Substitutions at the interface of a nanobody and a monooxygenase

The target is an antibiotic biosynthesis monooxygenase from an Acidimicrobiia bacterium: MFAVITHVRLKPGRIDDVRERFRRTTPPLVAEQEDWVSVTFAANRRDDEVTIIARWKNADSYRAFAAGDAYKAAMAELSQYFGHPPTIDVNEILVELGSPSGS

The starting binder is a nanobody: QVQLVETGGGLVQAGGSLRLSCVASGGTFFIQSVGWFRQAPGKERDFVAGINFALDITYYQDSVKGRFTISRDNAKNTVYLQMNSLKPEDTAVYYCKAVLWDTRSERLLEYVWGRGTLVTVSS

Co-folded model of the target and the binder:
Amino acid sequence: MFAVITHVRLKPGRIDDVRERFRRTTPPLVAEQEDWVSVTFAANRRDDEVTIIARWKNADSYRAFAAGDAYKAAMAELSQYFGHPPTIDVNEILVELGSPSGS
Amino acid sequence: QVQLVETGGGLVQAGGSLRLSCVASGGTFFIQSVGWFRQAPGKERDFVAGINFALDITYYQDSVKGRFTISRDNAKNTVYLQMNSLKPEDTAVYYCKAVLWDTRSERLLEYVWGRGTLVTVSS
Repeated sequence: MFAVITHVRLKPGRIDDVRERFRRTTPPLVAEQEDWVSVTFAANRRDDEVTIIARWKNADSYRAFAAGDAYKAAMAELSQYFGHPPTIDVNEILVELGSPSGS
Repeated sequence: QVQLVETGGGLVQAGGSLRLSCVASGGTFFIQSVGWFRQAPGKERDFVAGINFALDITYYQDSVKGRFTISRDNAKNTVYLQMNSLKPEDTAVYYCKAVLWDTRSERLLEYVWGRGTLVTVSS
């Protein structure tokens, strides 16, 4: 299991615009990606910073997805809001703890 | 101190091409990503194209997709913006911005702007 961590600072006051576009565009983008597990869109509103944490079964499946035209088109749509170029890191998840009753 | 310097701007006729360069220097650092931004007179600075160094993933604003190509040469610590089929609407000051880790700072990514290079596209 891998965490794909995307970090970006947006233009001021644009978090909710990006959140809505992300919510709309992500389901069809990952619909055929069998190795995609989940995504979390988190924000620091004070600094206009977004952290996107996607879980993937396989890192090479993510790399192939991110090289594809559908991903590039989705990024192009969001790029109007970027205050700096996004950083992307692919990390192996070594520990993931949660409440068994939290579901 | 890490510095970014843009070169390759100038005057070009519509339909022409330019290649911008962004050279990073000053100490020991690891670049995480680089983006090109542009600012036309009276407008805010807008994202144009970016490259993520870990994955070599590139991103483009819709208005430049298919015309502009971002690339890098790690041996020269240089990122390029190849601009083809230039239009008068592309006239702006072009800036590069890097997100980098300086080896002297263990805790923070740094955000560094270049000084800009003017691109003028005449009709």

Residues are numbered sequentially along each chain, without an antibody numbering scheme. The target site includes a stretch from Phe82 to Val90 that runs from loop into strand, flanked by helical residues such as Tyr62, Ala66 and Met75, and by His7, Arg9 and Lys11. The nanobody meets it with its three variable loops, CDR1 to CDR3, and part of its framework.

All structures and binding effects here come from computation, and none from experiment. Each trial is compared with the reference, the best design so far, which is initially the starting nanobody.

What happens with Y111R, in CDR3? It is predicted to weaken binding greatly. Tyr111 packs against the target's Arg9 and His84, whereas the arginine variant has no dependable pose from which to read contacts. In this setting the ring may be useful support that a flexible, charged chain cannot supply.

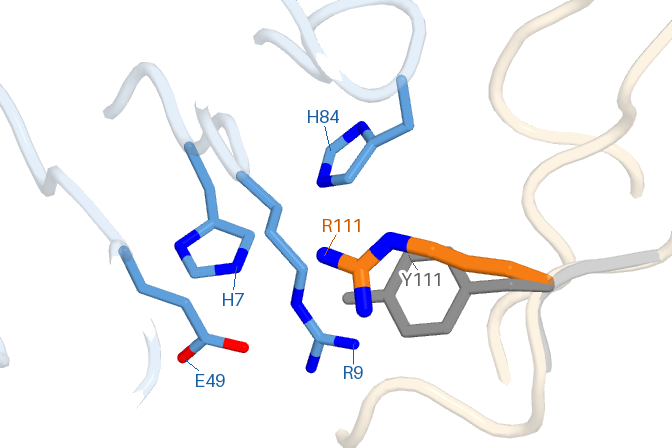
Y111R overlaid on the reference pose near target Arg9 and His84, with the old side chain gray, the new one orange and target residues blue. The close-ups each come from a single predicted structure, whose polar contacts are dashed; the discussion ignores those that don't recur across predictions.

How does I57T fare in CDR2? Predicted affinity decreases. Ile57 rests on the target's helical Ala66, which Thr57 only grazes. Threonine is shorter and more polar, so it probably covers this small nonpolar surface less well.

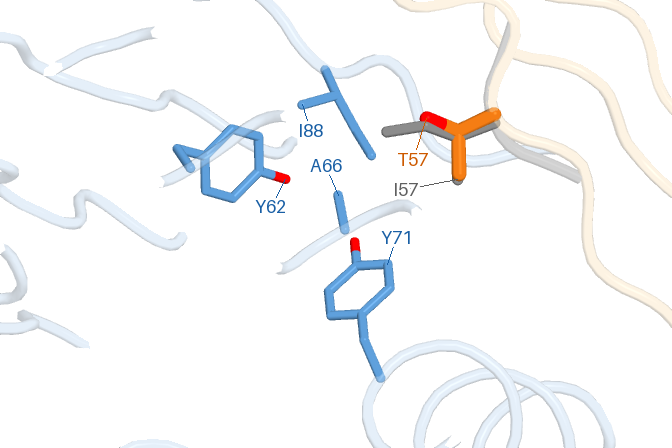
I57T with target Tyr62, Ala66, Tyr71 and Ile88.

What about N52W, also in CDR2? The predicted effect is strongly negative. Asn52 lies against the target's Ile88 and hydrogen-bonds to its backbone; with tryptophan, the binder's placement becomes uncertain. A spot so close to the strand may call for a closely matched size and polar group.

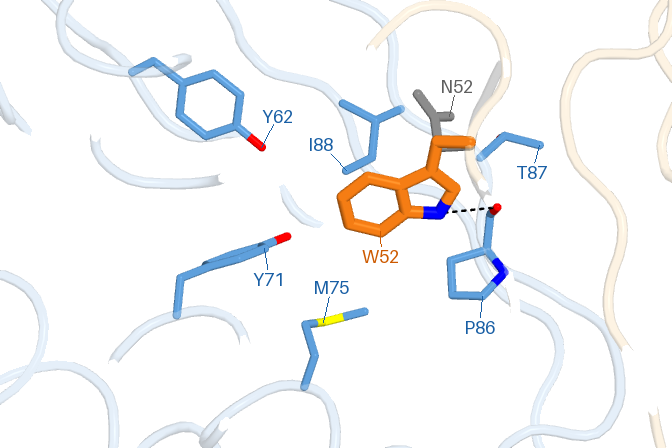
N52W with target Tyr62, Met75, Pro86 and Ile88.

What comes of pairing Q32N in CDR1 with V99G in CDR3? The pair is expected to help, and it becomes the reference. Gln32 hardly reaches the target's Thr87 and Asp89, but Asn32 packs on Thr87 and hydrogen-bonds to both Asp89 and the Ile88 backbone. The shorter amide seems better placed for the strand's polar groups.

Meanwhile, Gly99 gives up the valine's packing on target His84, Pro85 and Thr87, just brushing the last. The binder's Phe37 gains contact with Phe82, while its Asn52 and Leu55 lose their packing on Ile88 and Val90, respectively. Since the substitutions arrive together, neither can claim the gain alone.

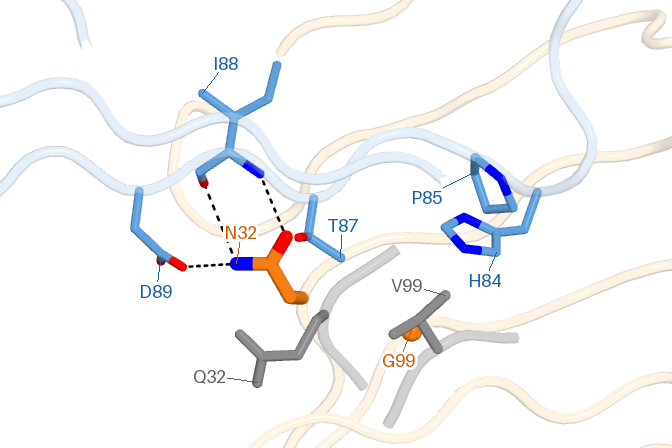
Q32N and V99G with target His84, Pro85, Thr87, Ile88 and Asp89.

Where does D56S in CDR2, together with Y111R, take us? This variant is predicted to bind much more weakly, and its pose is unreliable. In the reference, Asp56 has no lasting target contact and Tyr111 packs on the target's His84. The result resembles the earlier Y111R trial, but we cannot separate the two substitutions here.

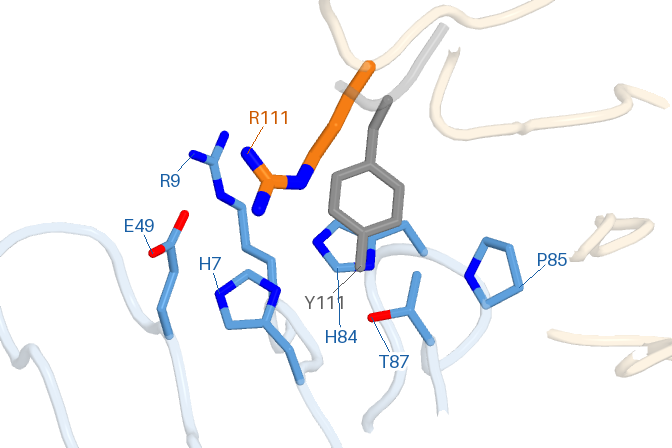
Y111R overlaid on the reference pose near target Arg9, His84 and Thr87.

What does I57Y do? It is expected to hurt badly. The binder trades Ile57's contact with target Ala66 for Tyr57's with Tyr71, and its Tyr59 picks up Phe82. New contacts need not mean a better fit. Taken with the threonine result, this suggests that Ala66 is best met by a medium-sized aliphatic side chain.

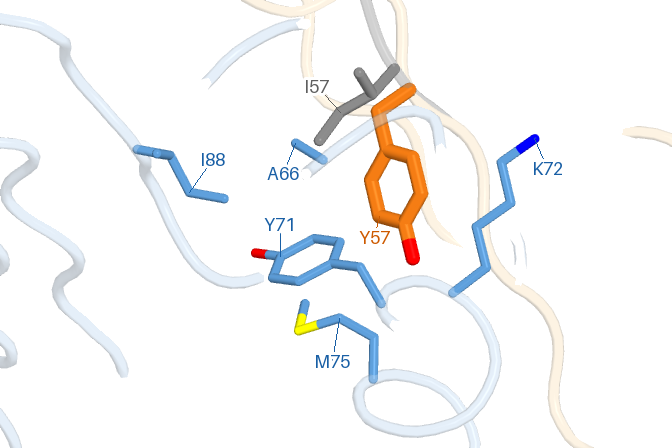
I57Y with target Ala66, Tyr71, Lys72 and Met75.

How about S33K, in CDR1? Predicted affinity drops sharply. Ser33 sits against the target's Pro85, and the lysine variant cannot be placed with confidence. A long side chain probably lacks room so near the target's backbone.

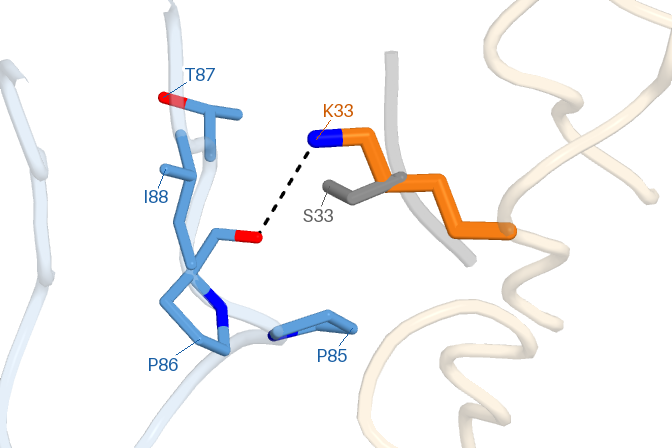
S33K with target Pro85, Pro86, Thr87 and Ile88.

What follows from T58R and Y59F, neighbours in CDR2? Together they are predicted to weaken binding. Thr58 skims the target's Lys72, while Arg58 finds no steady partner. Phe59 keeps the tyrosine's packing on target Met75 and Pro86. Elsewhere, the binder's Leu55 regains Val90 and its Phe37 loses Phe82. Positive charge near Lys72 or the missing hydroxyl could be the cost, but the contacts do not settle it.

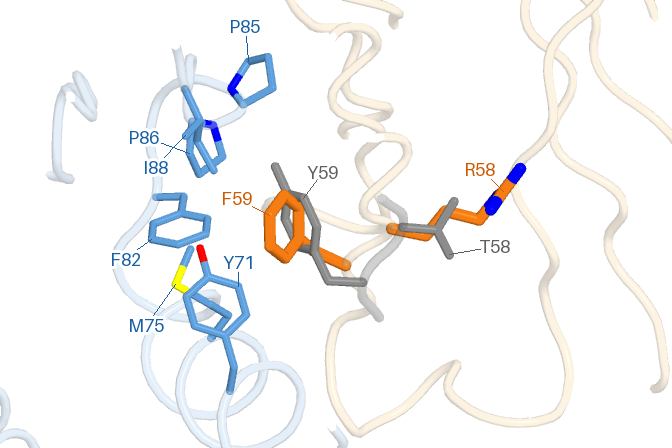
T58R and Y59F with target Tyr71, Met75, Phe82 and Pro86.

And what of S33Y? The predicted effect is large and negative. Serine's snug contact with the target's Pro85 gives way to a complex with no trustworthy pose. Lysine and tyrosine differ in chemistry but are both far larger than serine, so crowding is the likeliest shared explanation.

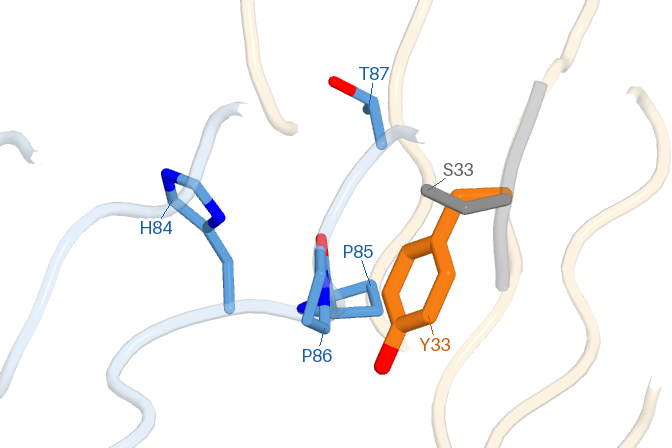
S33Y overlaid on the reference pose near target His84, Pro85 and Pro86.

What is the effect of N32F in CDR1 with L109T in CDR3? The pair is expected to hurt considerably, leaving the pose in doubt. Both original residues pack on the target's Thr87, and Asn32 also hydrogen-bonds to Ile88 and Asp89. A phenylalanine side chain cannot make such bonds, and threonine offers less nonpolar surface than leucine, so either could be responsible.

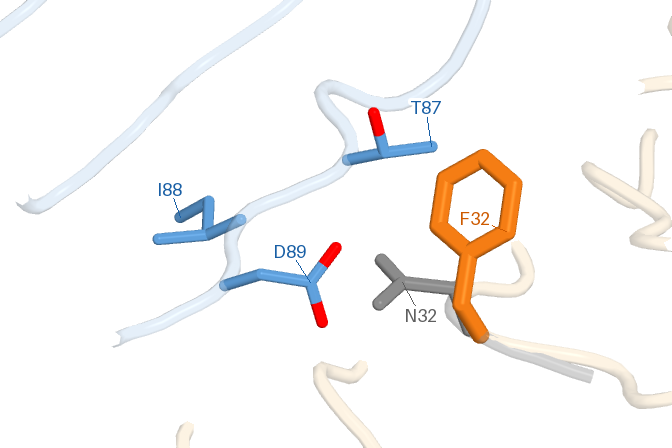
N32F overlaid on the reference pose near target Thr87, Ile88 and Asp89.

How does L55I turn out in CDR2? It is predicted to strengthen binding, and is carried into the reference. Isoleucine packs on the target's Tyr62 and Ile88, just as leucine does. The binder's Asn52 recovers its packing on Ile88, while its Phe37 loses Phe82. Moving the branch nearer the backbone may improve the fit to this hydrophobic patch, although the contacts alone do not show why.

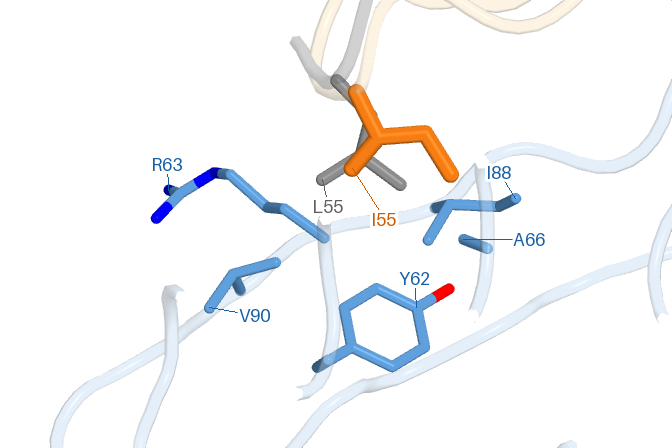
L55I with target Tyr62, Ala66, Ile88 and Val90.

What does Y111R do in this background? Predicted affinity increases, and the variant becomes the reference. Tyr111 packs on the target's His84 and Thr87, while Arg111 has no persistent target contact. The gains lie elsewhere in CDR3: Trp101 and Leu108 now pack on the target's His7, and Arg107 forms a salt bridge with its Asp47. The binder's Ser33 and Leu109 lose their packing on Pro85 and Thr87, respectively.

The benefit therefore seems indirect, perhaps a resettling of the loop. This background differs from the first trial's by Q32N, V99G and L55I, and from the variant in the other Y111R trial by carrying Ile55 and retaining Asp56. A substitution's predicted effect can reverse with its context.

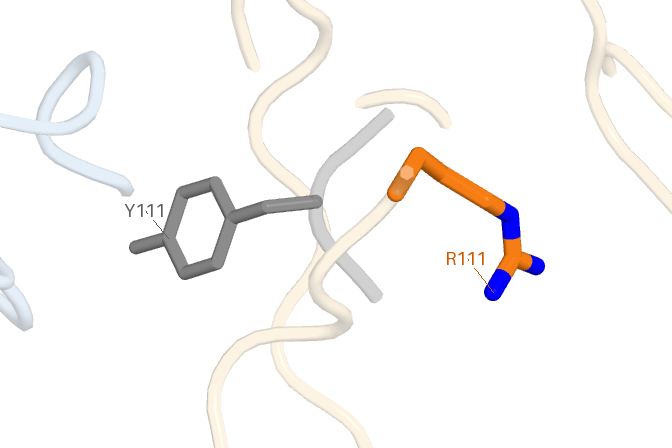
Y111R with the previous binder overlaid on the new pose, and no target residue near enough to draw.

What happens when I55F in CDR2 accompanies L108Y in CDR3? The binder is predicted to bind far more weakly, with no convincing pose. Ile55 sits on the target's Tyr62 and Ile88, and Leu108 nestles among its His7, Val8, Arg9, Glu49 and His84. A rigid ring might overfill either site, but this trial cannot say which.

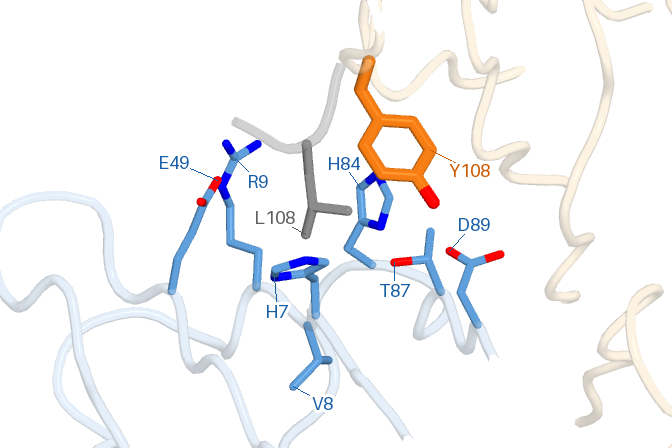
L108Y overlaid on the reference pose near target His7, Arg9, Glu49 and His84.

What about A98S, in CDR3? It is predicted to weaken binding severely, and the pose becomes uncertain. Ala98 makes only glancing contact with the target's His84 and Pro85, which hardly explains so large an effect. The added hydroxyl may disturb the base of the loop.

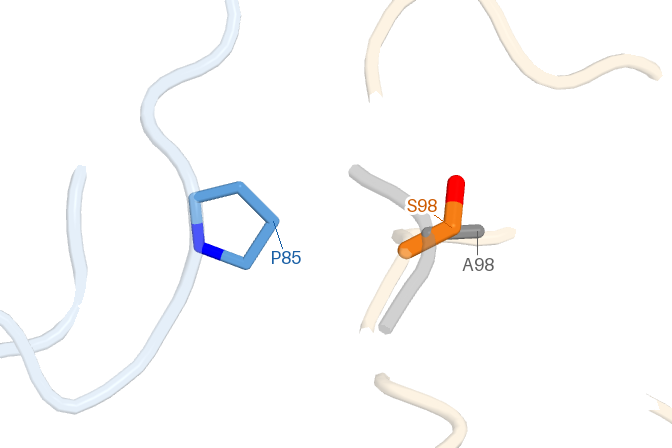
A98S overlaid on the reference pose near target Pro85.

How does W101T fare in CDR3? Predicted affinity is essentially unchanged, so the reference keeps tryptophan. Trp101 packs on the target's His7, whereas Thr101 merely brushes Asp89, and the binder's Leu108 also loses its packing on His7, Val8 and Arg9. Those contacts appear dispensable here, though what compensates for them is unclear.

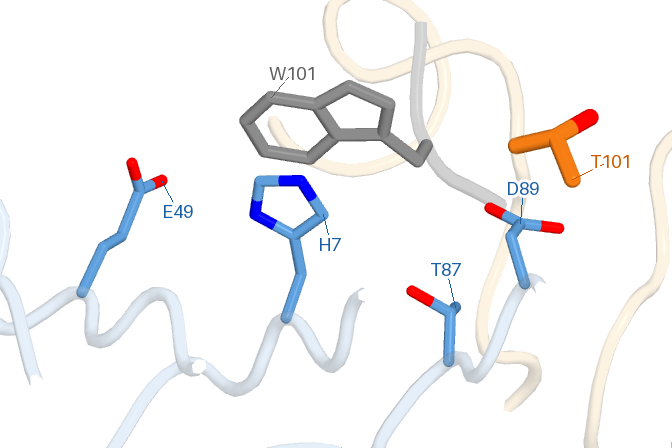
W101T with target His7, Glu49, Thr87 and Asp89.

What does N52A do in CDR2? The predicted effect is heavily negative. Asn52 packs on the target's Ile88, and the alanine variant has no reliable pose. Since both a larger and a smaller replacement fare poorly, asparagine's size and polarity probably suit this spot, and may also help shape CDR2.

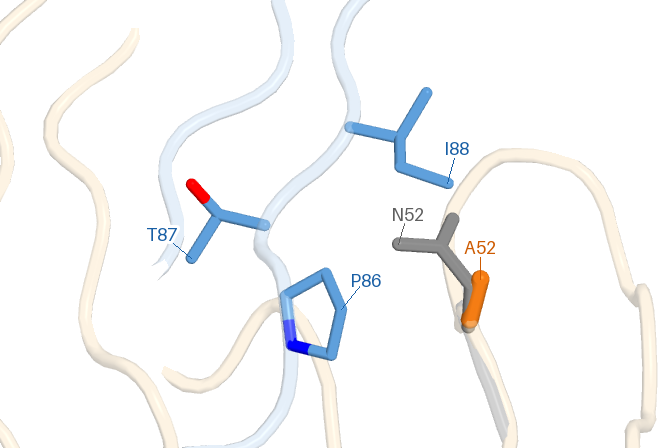
N52A overlaid on the reference pose near target Pro86, Thr87 and Ile88.

The best design overall carries Q32N, L55I, V99G and Y111R. It is predicted to bind much more tightly than the starting nanobody, and its modelled interface is confident.

Its sequence is: QVQLVETGGGLVQAGGSLRLSCVASGGTFFINSVGWFRQAPGKERDFVAGINFAIDITYYQDSVKGRFTISRDNAKNTVYLQMNSLKPEDTAVYYCKAGLWDTRSERLLERVWGRGTLVTVSS

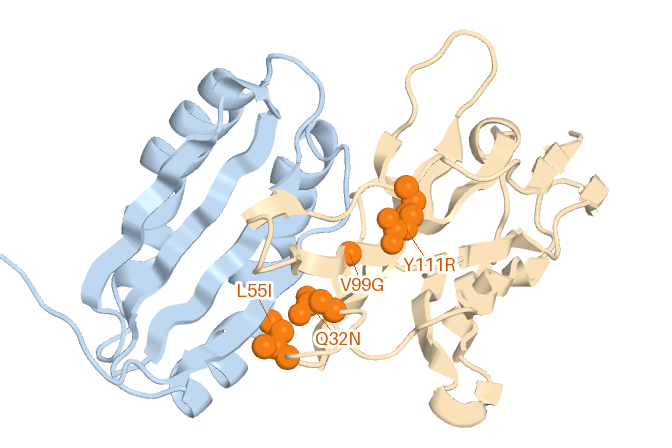
The whole final complex, with the target pale blue, the binder pale orange and the side chains that differ from the start as orange spheres.

So what does this target want from a binder? Along its loop and strand from Pro85 to Asp89, the predictions favor compact polar side chains: Asn32 bonding to the Ile88 backbone and Asp89, Ser33 bonding to the Pro86 backbone, and Asn52 resting on Ile88. Toward the helices they favor branched aliphatic ones, with the binder's Ile55 on Tyr62 and Ile88, and its Ile57 on Ala66 and Tyr71. The binder's Tyr59 covers Met75 and Pro86.

In the model, the binder's Phe37, Phe47 and Lys97 pack along the target's surface from Ser79 to Pro85, and its Leu108 lies between His7 and His84. Complementary charges complete the interface: binder Glu44 and Asp46 with target Lys11, binder Glu110 with Arg9, and binder Arg107 with Asp47. None of these positions is tested on its own.

The predictions argue against bulk at binder position 33, a much larger or smaller residue at 52, threonine or tyrosine at 57, and serine at 98. Position 101 tolerates a smaller residue, and arginine at 111 is favored only in the background that already carries Asn32, Ile55 and Gly99.